# Interface changes in a minibinder against a Streptomyces protein

The target is a maleylpyruvate isomerase N-terminal domain-containing protein from an unclassified Streptomyces.

Target sequence: MDHIDRIPLFRSEAAAFEKAVRRAYDRGDPVPSVPSCPEWTVTDLVRHLGGVHRFVAHVLRERITAPPDTADLTLPEAPDGPDALTDWFARGARELAELLSELGPDTPVWTWSVEQTSGFWLRMQLIELAVHRWDAESATGAPPPSPQASPRTP

Starting 64-residue minibinder: MNFEEMSLEELIEAAKEQEKHIARLTFVLTNAELDPELREILEEQLPEVKKKLEEAKEEIEKKQ

Backbone model:
């Protein structure tokens, strides 16, 4: 797999997540619940992803190579309100995509795994974004009926 | 993530998080419309998460 070809995929998934979030806010109350994960709201999803993207961007920007000390870490706080929060996510995702594109896949940085590269972060953020894009899309309406064996049980 | 260095309570929580992640990945792979490359990435990730769950379970048994 070519890690550089994954930047357009990340941008596309982020845009799809943003679209799903805006649609969820338009259709319901200001804090719609995620039907497939009832302990989370759409607002929780947006705050989570926007925060994670900024943490990853910090690691990449600073070329951090050891586990970061979170006590010294200052990251932009998520704003209140659906529109401001969604714009905040979109800006953070865009900035992360630009950083990953500039760095390429082989820049040494800290990760929580044996694979200590910028490319690992892109792969993990693609997975996280795909999962949460579906969560956000589910909040805008019922997904098609499907087998429910294990995936929805904690 | 080094399970050998975790307490029993931390391992139990880590195992629960792996199970939740497996359930989420499986659901998305079954139900979502995915770009083919994204589907391949998720399909490759699923066995890795399952392996981590088994590793956590082994460490839990060692500490009981």
């Amino acid at each position: 797999m070519d890690h550089i070809d994954r930047i357009p995929l990340f941008r596309s998934e982020a845009a799809a997540f943003e679209k799903a979030v805006r649609r969820a806010y338009d259709r319901g109350d200001p804090v719609p619940s995620v039907p497939s994960c009832p302990e989370w709201t759409v607002t929780d999803l947006v705050r989570h992803l926007g925060g994670v993207h900024r943490f990853v961007a910090h690691v990449l920007r600073e070329r951090i190579t050891a586990p970061p000390d979170t006590a010294d870490l200052t990251l932009p706080e998520a704003p209140d309100g659906p529109d401001a929060l969604t714009d905040w996510f979109a800006r953070g995702a865009r900035e992360l995509a630009e950083l990953l594109s500039e760095l390429g896949p082989d820049t040494p940085v800290w990760t929580w795994s044996v694979e200590q590269t910028s490319g690992f972060w892109l792969r993990m953020q693609l997975i996280e974004l795909a999962v949460h894009r579906w969560d956000a899309e589910s909040a805008t309406g019922a997904p098609p009926p499907s087998p429910q064996a294990s995936p929805r049980t904690p | 993530m080094n399970f050998e260095e975790m307490s029993l309570e931390e391992l139990i929580e880590a195992a629960k998080e792996q199970e939740k992640h497996i359930a989420r990945l499986t659901f998305v792979l079954t139900n979502a419309e995915l770009d083919p490359e994204l589907r391949e990435i998720l399909e490759e990730q699923l066995p890795e998460v399952k392996k981590k769950l088994e590793e956590a379970k082994e460490e839990i048994e060692k500490k009981q």

The site is largely helical. Binder helix 1 lies against target Val131, Trp134 and Asp135, and a loop leads into helix 2, which meets target Met1, Arg6, Leu9, Glu13 and the stretch from Arg123 to Ala130.

All structures and effects on binding described here are computed by a prediction model, not measured in a laboratory. Each variant carries changes to the binder and is compared with the parent sequence, the best design so far. Changes are carried forward only where stated.

## The helices around target Ile127

The first variant combines L25I and E37D. Binder Leu25 only grazes target Ile127 and Val131, as Glu37 does target Met1 and Leu9. Predicted affinity is far lower. Ile25 and Asp37 settle against target Ile127 and Met1 respectively, but the binder shifts and loses contacts from Val28 to target Trp134, Ile41 to target Ile127 and Leu42 to target Ala130. These nonpolar losses probably outweigh the gains.

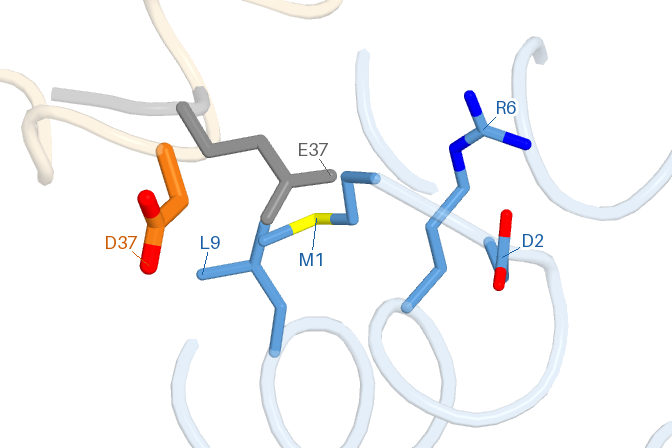
E37D beside target Met1, Arg6 and Leu9, with the old side chain gray, the new one orange and target residues blue. In every panel, a dashed line is a polar contact in that particular model; the description keeps to bonds found in a majority of the models.

L25Q and Q45E alter the same marginal leucine and a glutamine that rests on target Ile127. The pair is predicted to be harmful. Both new side chains reach Ile127, and Glu45 adds target Met124, but a shift again separates binder Val28 from target Trp134 and Leu42 from target Ala130. A charge may also suit this nonpolar patch poorly.

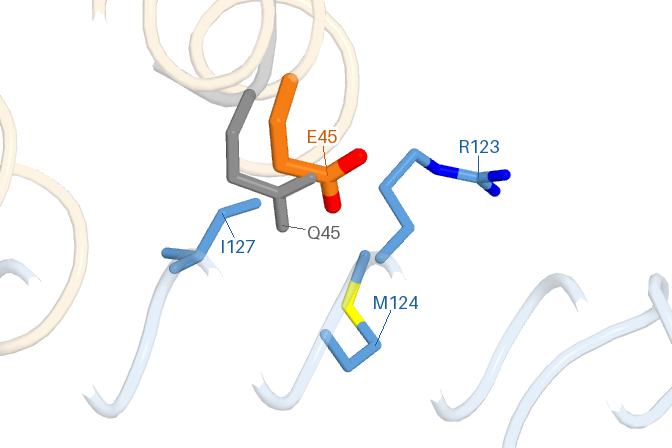
Q45E beside target Arg123, Met124 and Ile127.

## Binder Arg24 and the inner face of helix 2

A23S, R24Q, L38P and L42F come together. Binder Ala23 has no steady partner, while Arg24 touches target Val131 and forms a salt bridge with Asp135. Binder Leu38 sits among target Leu9, Glu13, Leu126 and Ala130, and Leu42 meets target Ile127 and Ala130. Predicted affinity falls sharply, and the binder cannot be placed reliably. Removing the arginine's charge and putting proline in a helix are both plausible causes.

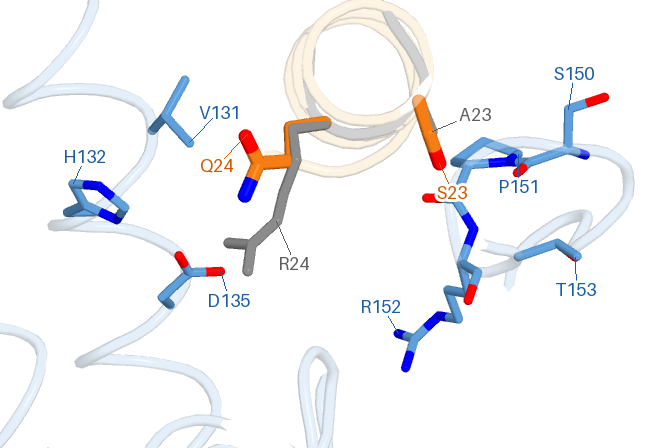
R24Q and A23S laid onto the parent's pose, near target Val131, Asp135 and Ser150.

Another variant carries L38E, E40D, I41V and Q45R. Besides Leu38 and Gln45, it replaces Glu40, which touches target Met1, and Ile41, which spans target Met1, Arg6, Arg123 and Ile127. The set is predicted to be very harmful. No dependable binding mode emerges, perhaps because Glu38 would bring a negative charge close to the target's leucines and Glu13.

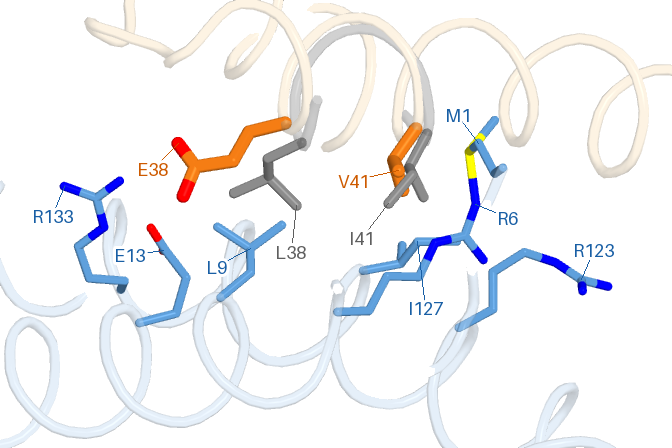
I41V and L38E laid onto the parent's pose, near target Arg6, Leu9, Glu13 and Ile127.

I41V is next paired with E44Q, at a glutamate that just brushes target Met1. Predicted affinity is lower. Val41 keeps target Met1 and Ile127 but loses Arg6 and Arg123, Gln44 has no stable partner, and binder Leu42 leaves target Ala130. The shorter valine seems to fill this space less well in this orientation.

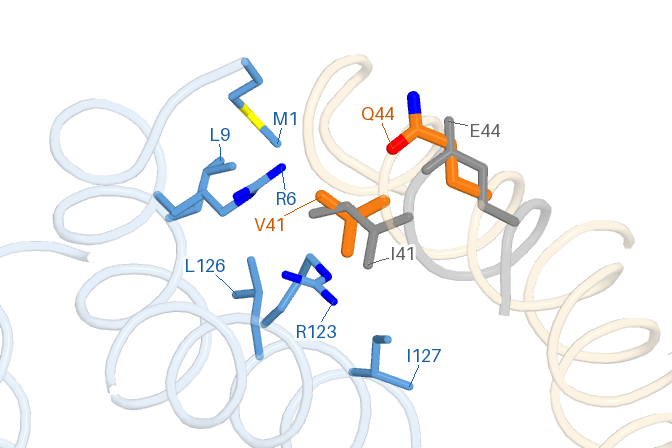
I41V and E44Q with target Met1, Arg6, Arg123 and Ile127.

D35Y, L38F, I41M and L42F replace a loop aspartate lying against target Leu9 and the aliphatic residues facing target Leu126, Ile127 and Ala130. The result is a much lower predicted affinity. The model finds no convincing placement, so crowding by the aromatic rings is only a possible explanation.

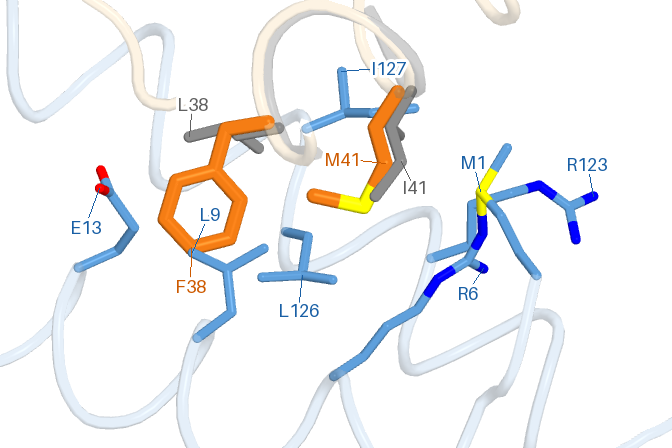
L38F and I41M laid onto the parent's pose, near target Leu9, Glu13, Leu126 and Ile127.

R24Y, T30L, E37Q and L38R change the arginine paired with target Asp135, the non-contacting Thr30, the peripheral Glu37 and the leucine beside target Leu126. Together they are predicted to be strongly harmful. The complex is too uncertain to read, though losing both a salt bridge and a nonpolar anchor could account for the result.

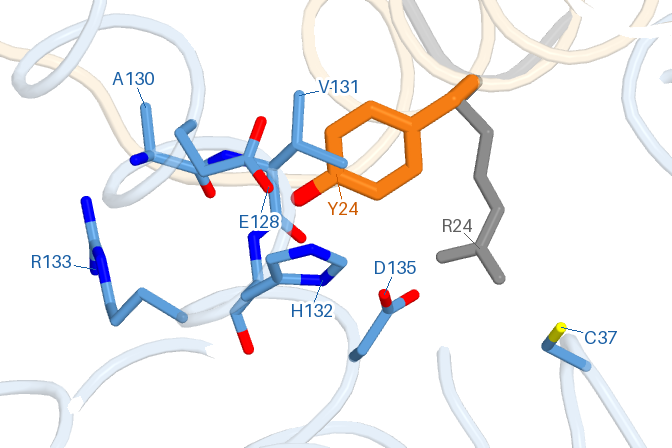
R24Y laid onto the parent's pose, near target Val131, His132 and Asp135.

## The connecting loop and its flanking helices

A32Y, at a loop alanine touching target Trp134, is combined with I41V, at the isoleucine beside target Ile127. This variant is predicted to be harmless but no better, and the parent stays. The binder adopts a different orientation, with Val41 against target Met1, Arg6 and Leu9. Tyr32 meets target Val131 and Trp134 and hydrogen-bonds to the backbone of Ala149, which may offset the smaller side chain at position 41.

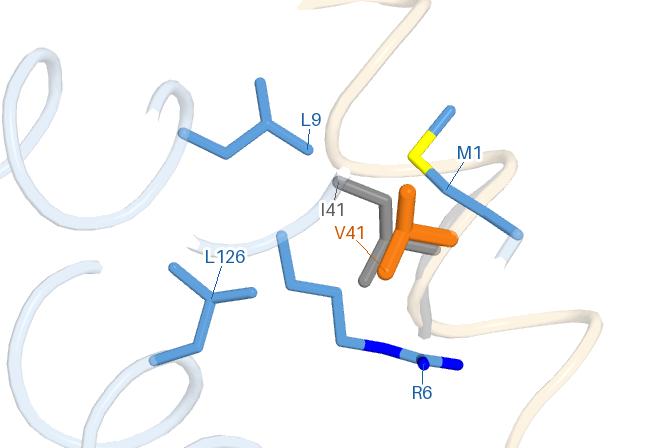
I41V with the old binder laid onto the new pose, near target Met1, Arg6, Leu9 and Leu126.

F27Q and D35N replace residues that lean on target Trp134 and Leu9, respectively. Predicted affinity is higher, and this variant becomes the parent sequence. Gln27 makes no steady contact, Asn35 stays on Leu9, and the binder shifts, with Gln45 gaining a hydrogen bond to target Arg123. The benefit may come from this reseating or from removing a negative charge near target Glu13, but neither change is tested alone.

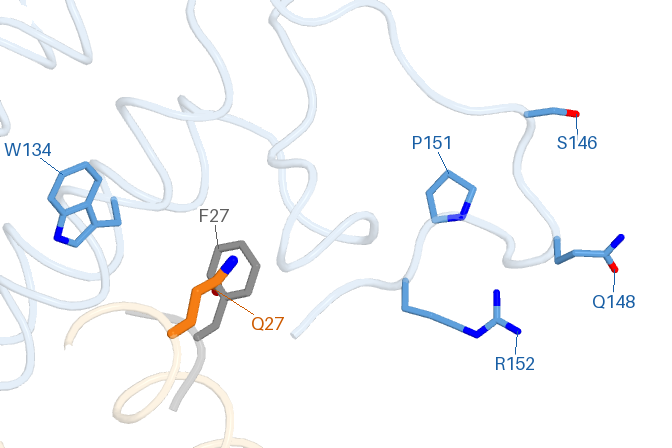
F27Q beside target Trp134, Gln148 and Pro151.

M1Q, N35D, L42V and E48K follow. In the new parent, binder Met1 shares a backbone hydrogen bond with target Trp112, Asn35 touches target Leu9, Leu42 touches target Ile127, and Glu48 has no regular partner. The combination is predicted to be harmful. Gln1 and Val42 only skim their partners, and the shifted binder loses the bond from Gln45 to target Arg123. A new salt bridge from Glu37 to target Arg6 apparently fails to compensate.

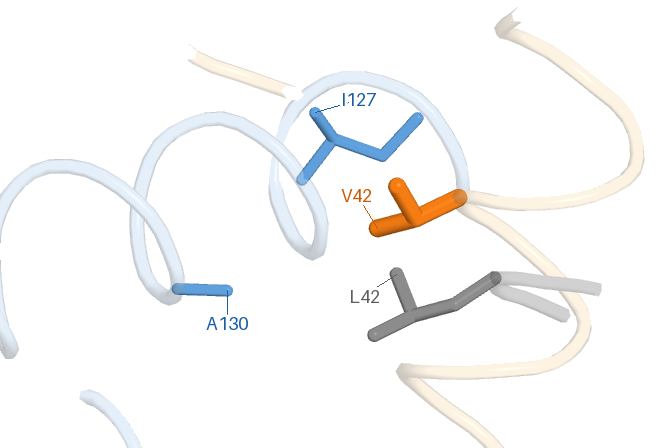
L42V beside target Ile127 and Ala130.

In the variant with N31L, L34I, E37Y and I41V, the outgoing Asn31 touches target Trp134, Leu34 has no steady partner, Glu37 touches target Met1, and Ile41 meets target Arg6, Arg123 and Ile127. Predicted affinity is far lower. Leu31 and Tyr37 keep the same partners, but Val41 trades Arg123 and Ile127 for target Leu126, and binder Val28 loses target Val131. Contacts also form elsewhere, so the size of the drop is not well explained.

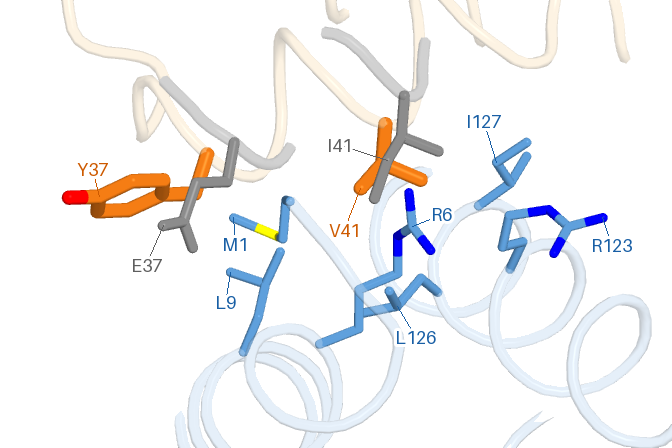
I41V and E37Y with target Met1, Arg6, Leu126 and Ile127.

## Target Met124, the C-terminal loop and neighboring sites

K20Q, H21W, E37D and Q45F are made together. Binder Lys20 has no steady contact in this parent, His21 grazes target Ile127, and Glu37 touches target Met1. Gln45 lies on target Ile127 while bonding to Arg123. The set is predicted to be helpful and becomes the parent sequence. Trp21 and Phe45 both cover target Met124 and Ile127, and Trp21 also reaches target Pro151. Gln20 brushes the target's C-terminal loop, and Asp37 stays on Met1. Burial of the nonpolar patch by the rings is the likeliest reason, although their effect is not isolated.

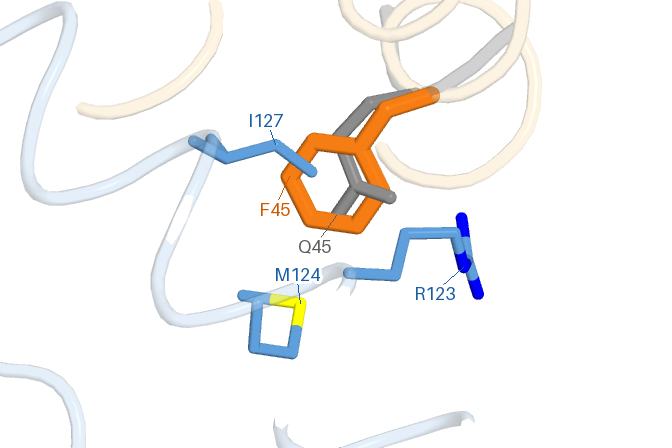
Q45F beside target Arg123, Met124 and Ile127.

E17M, N35Q, L38A and E48Y span the interface. Binder Glu17 lightly touches target Pro151 and Arg152, as Asn35 does target Leu9 and Glu13. Leu38 rests on target Glu13, Leu126 and Ala130, and Glu48 now forms a salt bridge with target Arg123. Predicted affinity drops steeply. The binder shifts and Gln35 hydrogen-bonds to target Ser12 and Glu13, but Ala38 hardly reaches the target, and Met17 and Tyr48 find no lasting partner. The lost leucine packing and salt bridge probably dominate.

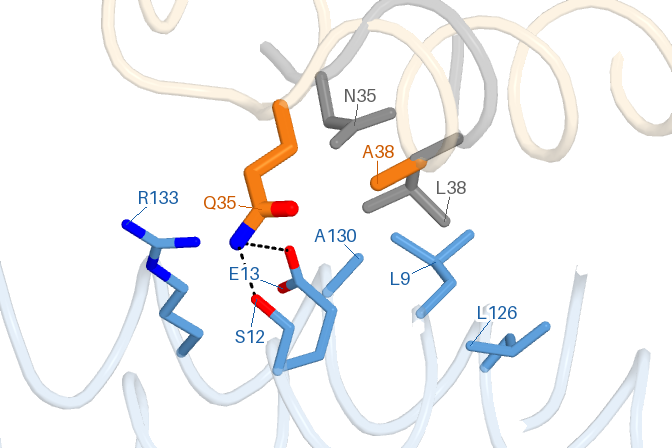
L38A and N35Q with target Ser12, Glu13, Leu126 and Ala130.

W21L, R24T, Q27F and L38Y replace the tryptophan over target Met124, a glutamine now touching target Trp134, the leucine beside target Leu126, and Arg24. This arginine pairs with target Asp135 and hydrogen-bonds to Ser150 and the Val131 backbone. The variant is predicted to be very harmful, and its position on the target is unresolved. Threonine is presumably too short for the arginine's network, and tyrosine may not fit at position 38.

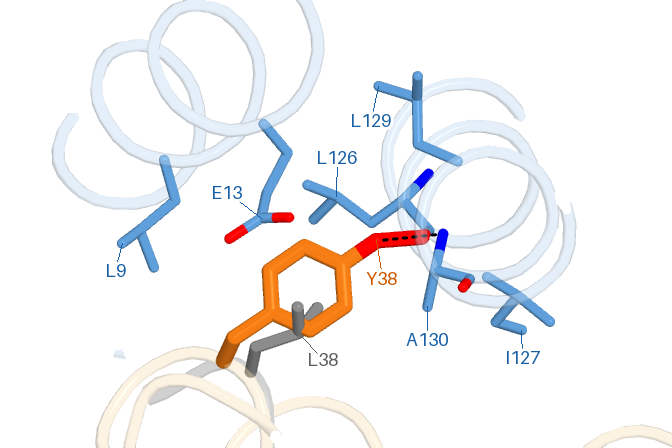
L38Y with target Leu9, Glu13, Leu126 and Ala130.

A23F and V49N change residues with no consistent target contact. Predicted affinity is lower. Phe23 meets target Ser146 and Pro147, and Asn49 grazes target Pro154. Binder Trp21 gains target Val131, Arg152 and Pro154 but leaves Ile127, and Glu48 loses its salt bridge to target Arg123. Contacts with a possibly flexible loop may be a poor exchange for those on the helix.

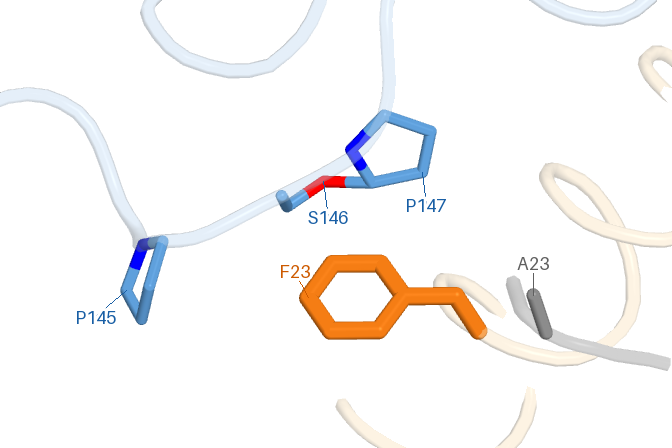
A23F beside target Pro145, Ser146 and Pro147.

N2D, E43Q, F45Y and K52N alter the non-contacting Asn2 and Glu43, the phenylalanine on target Met124 and Ile127, and a lysine that skims target Trp112. Predicted affinity is essentially unchanged, and the parent is kept. Tyr45 covers the same residues and the other new side chains have no steady partners, suggesting that either ring serves here.

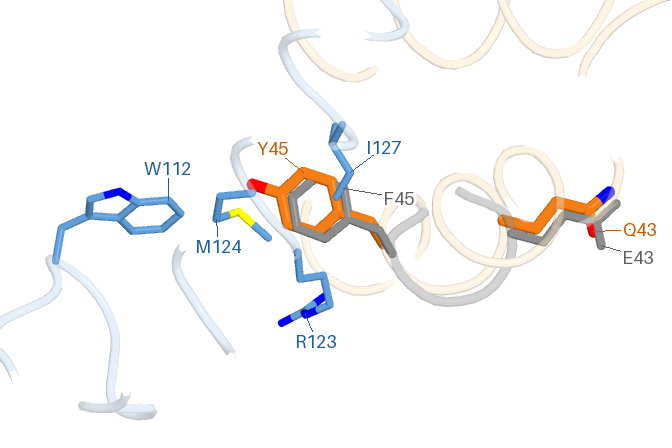
F45Y and E43Q with target Trp112, Arg123, Met124 and Ile127.

## The whole interface

The best design carries K20Q, H21W, F27Q, D35N, E37D and Q45F. Its predicted affinity is far higher than that of the starting design, and its interface is modelled with confidence.

Final sequence: MNFEEMSLEELIEAAKEQEQWIARLTQVLTNAELNPDLREILEEFLPEVKKKLEEAKEEIEKKQ

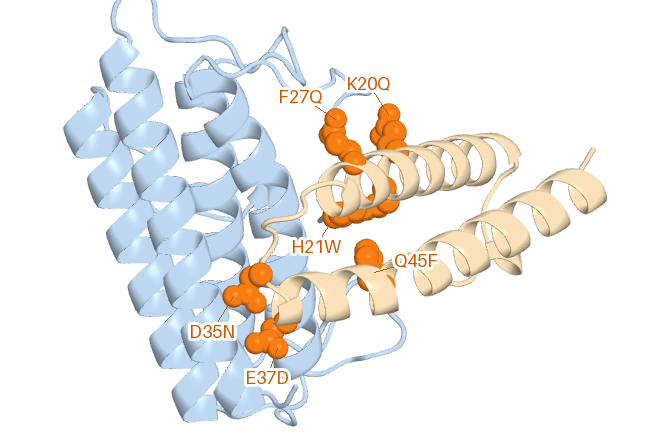
The final complex, with the target pale blue, the binder pale orange and side chains that differ from the start as orange spheres.

The predictions favor a binder that covers the target helix from Met124 to Trp134 with nonpolar side chains. Aromatic rings suit target Met124 and Ile127, with tryptophan at binder position 21 and phenylalanine or tyrosine at 45. Binder Val28, Leu38, Ile41 and Leu42 supply the aliphatic packing. Charge pairs flank this surface, binder Arg24 with target Asp135 and binder Glu48 with target Arg123, while polar residues are accommodated at binder positions 27, 35 and 37.

Because every variant combines changes, rules for single positions remain inferences. All variants replacing Arg24 or Leu38 have far lower predicted affinity, and none that shortens Ile41 or Leu42 improves on its parent. The predictions also disfavor gaining contacts at the rim at the cost of packing against target Ile127 and Ala130.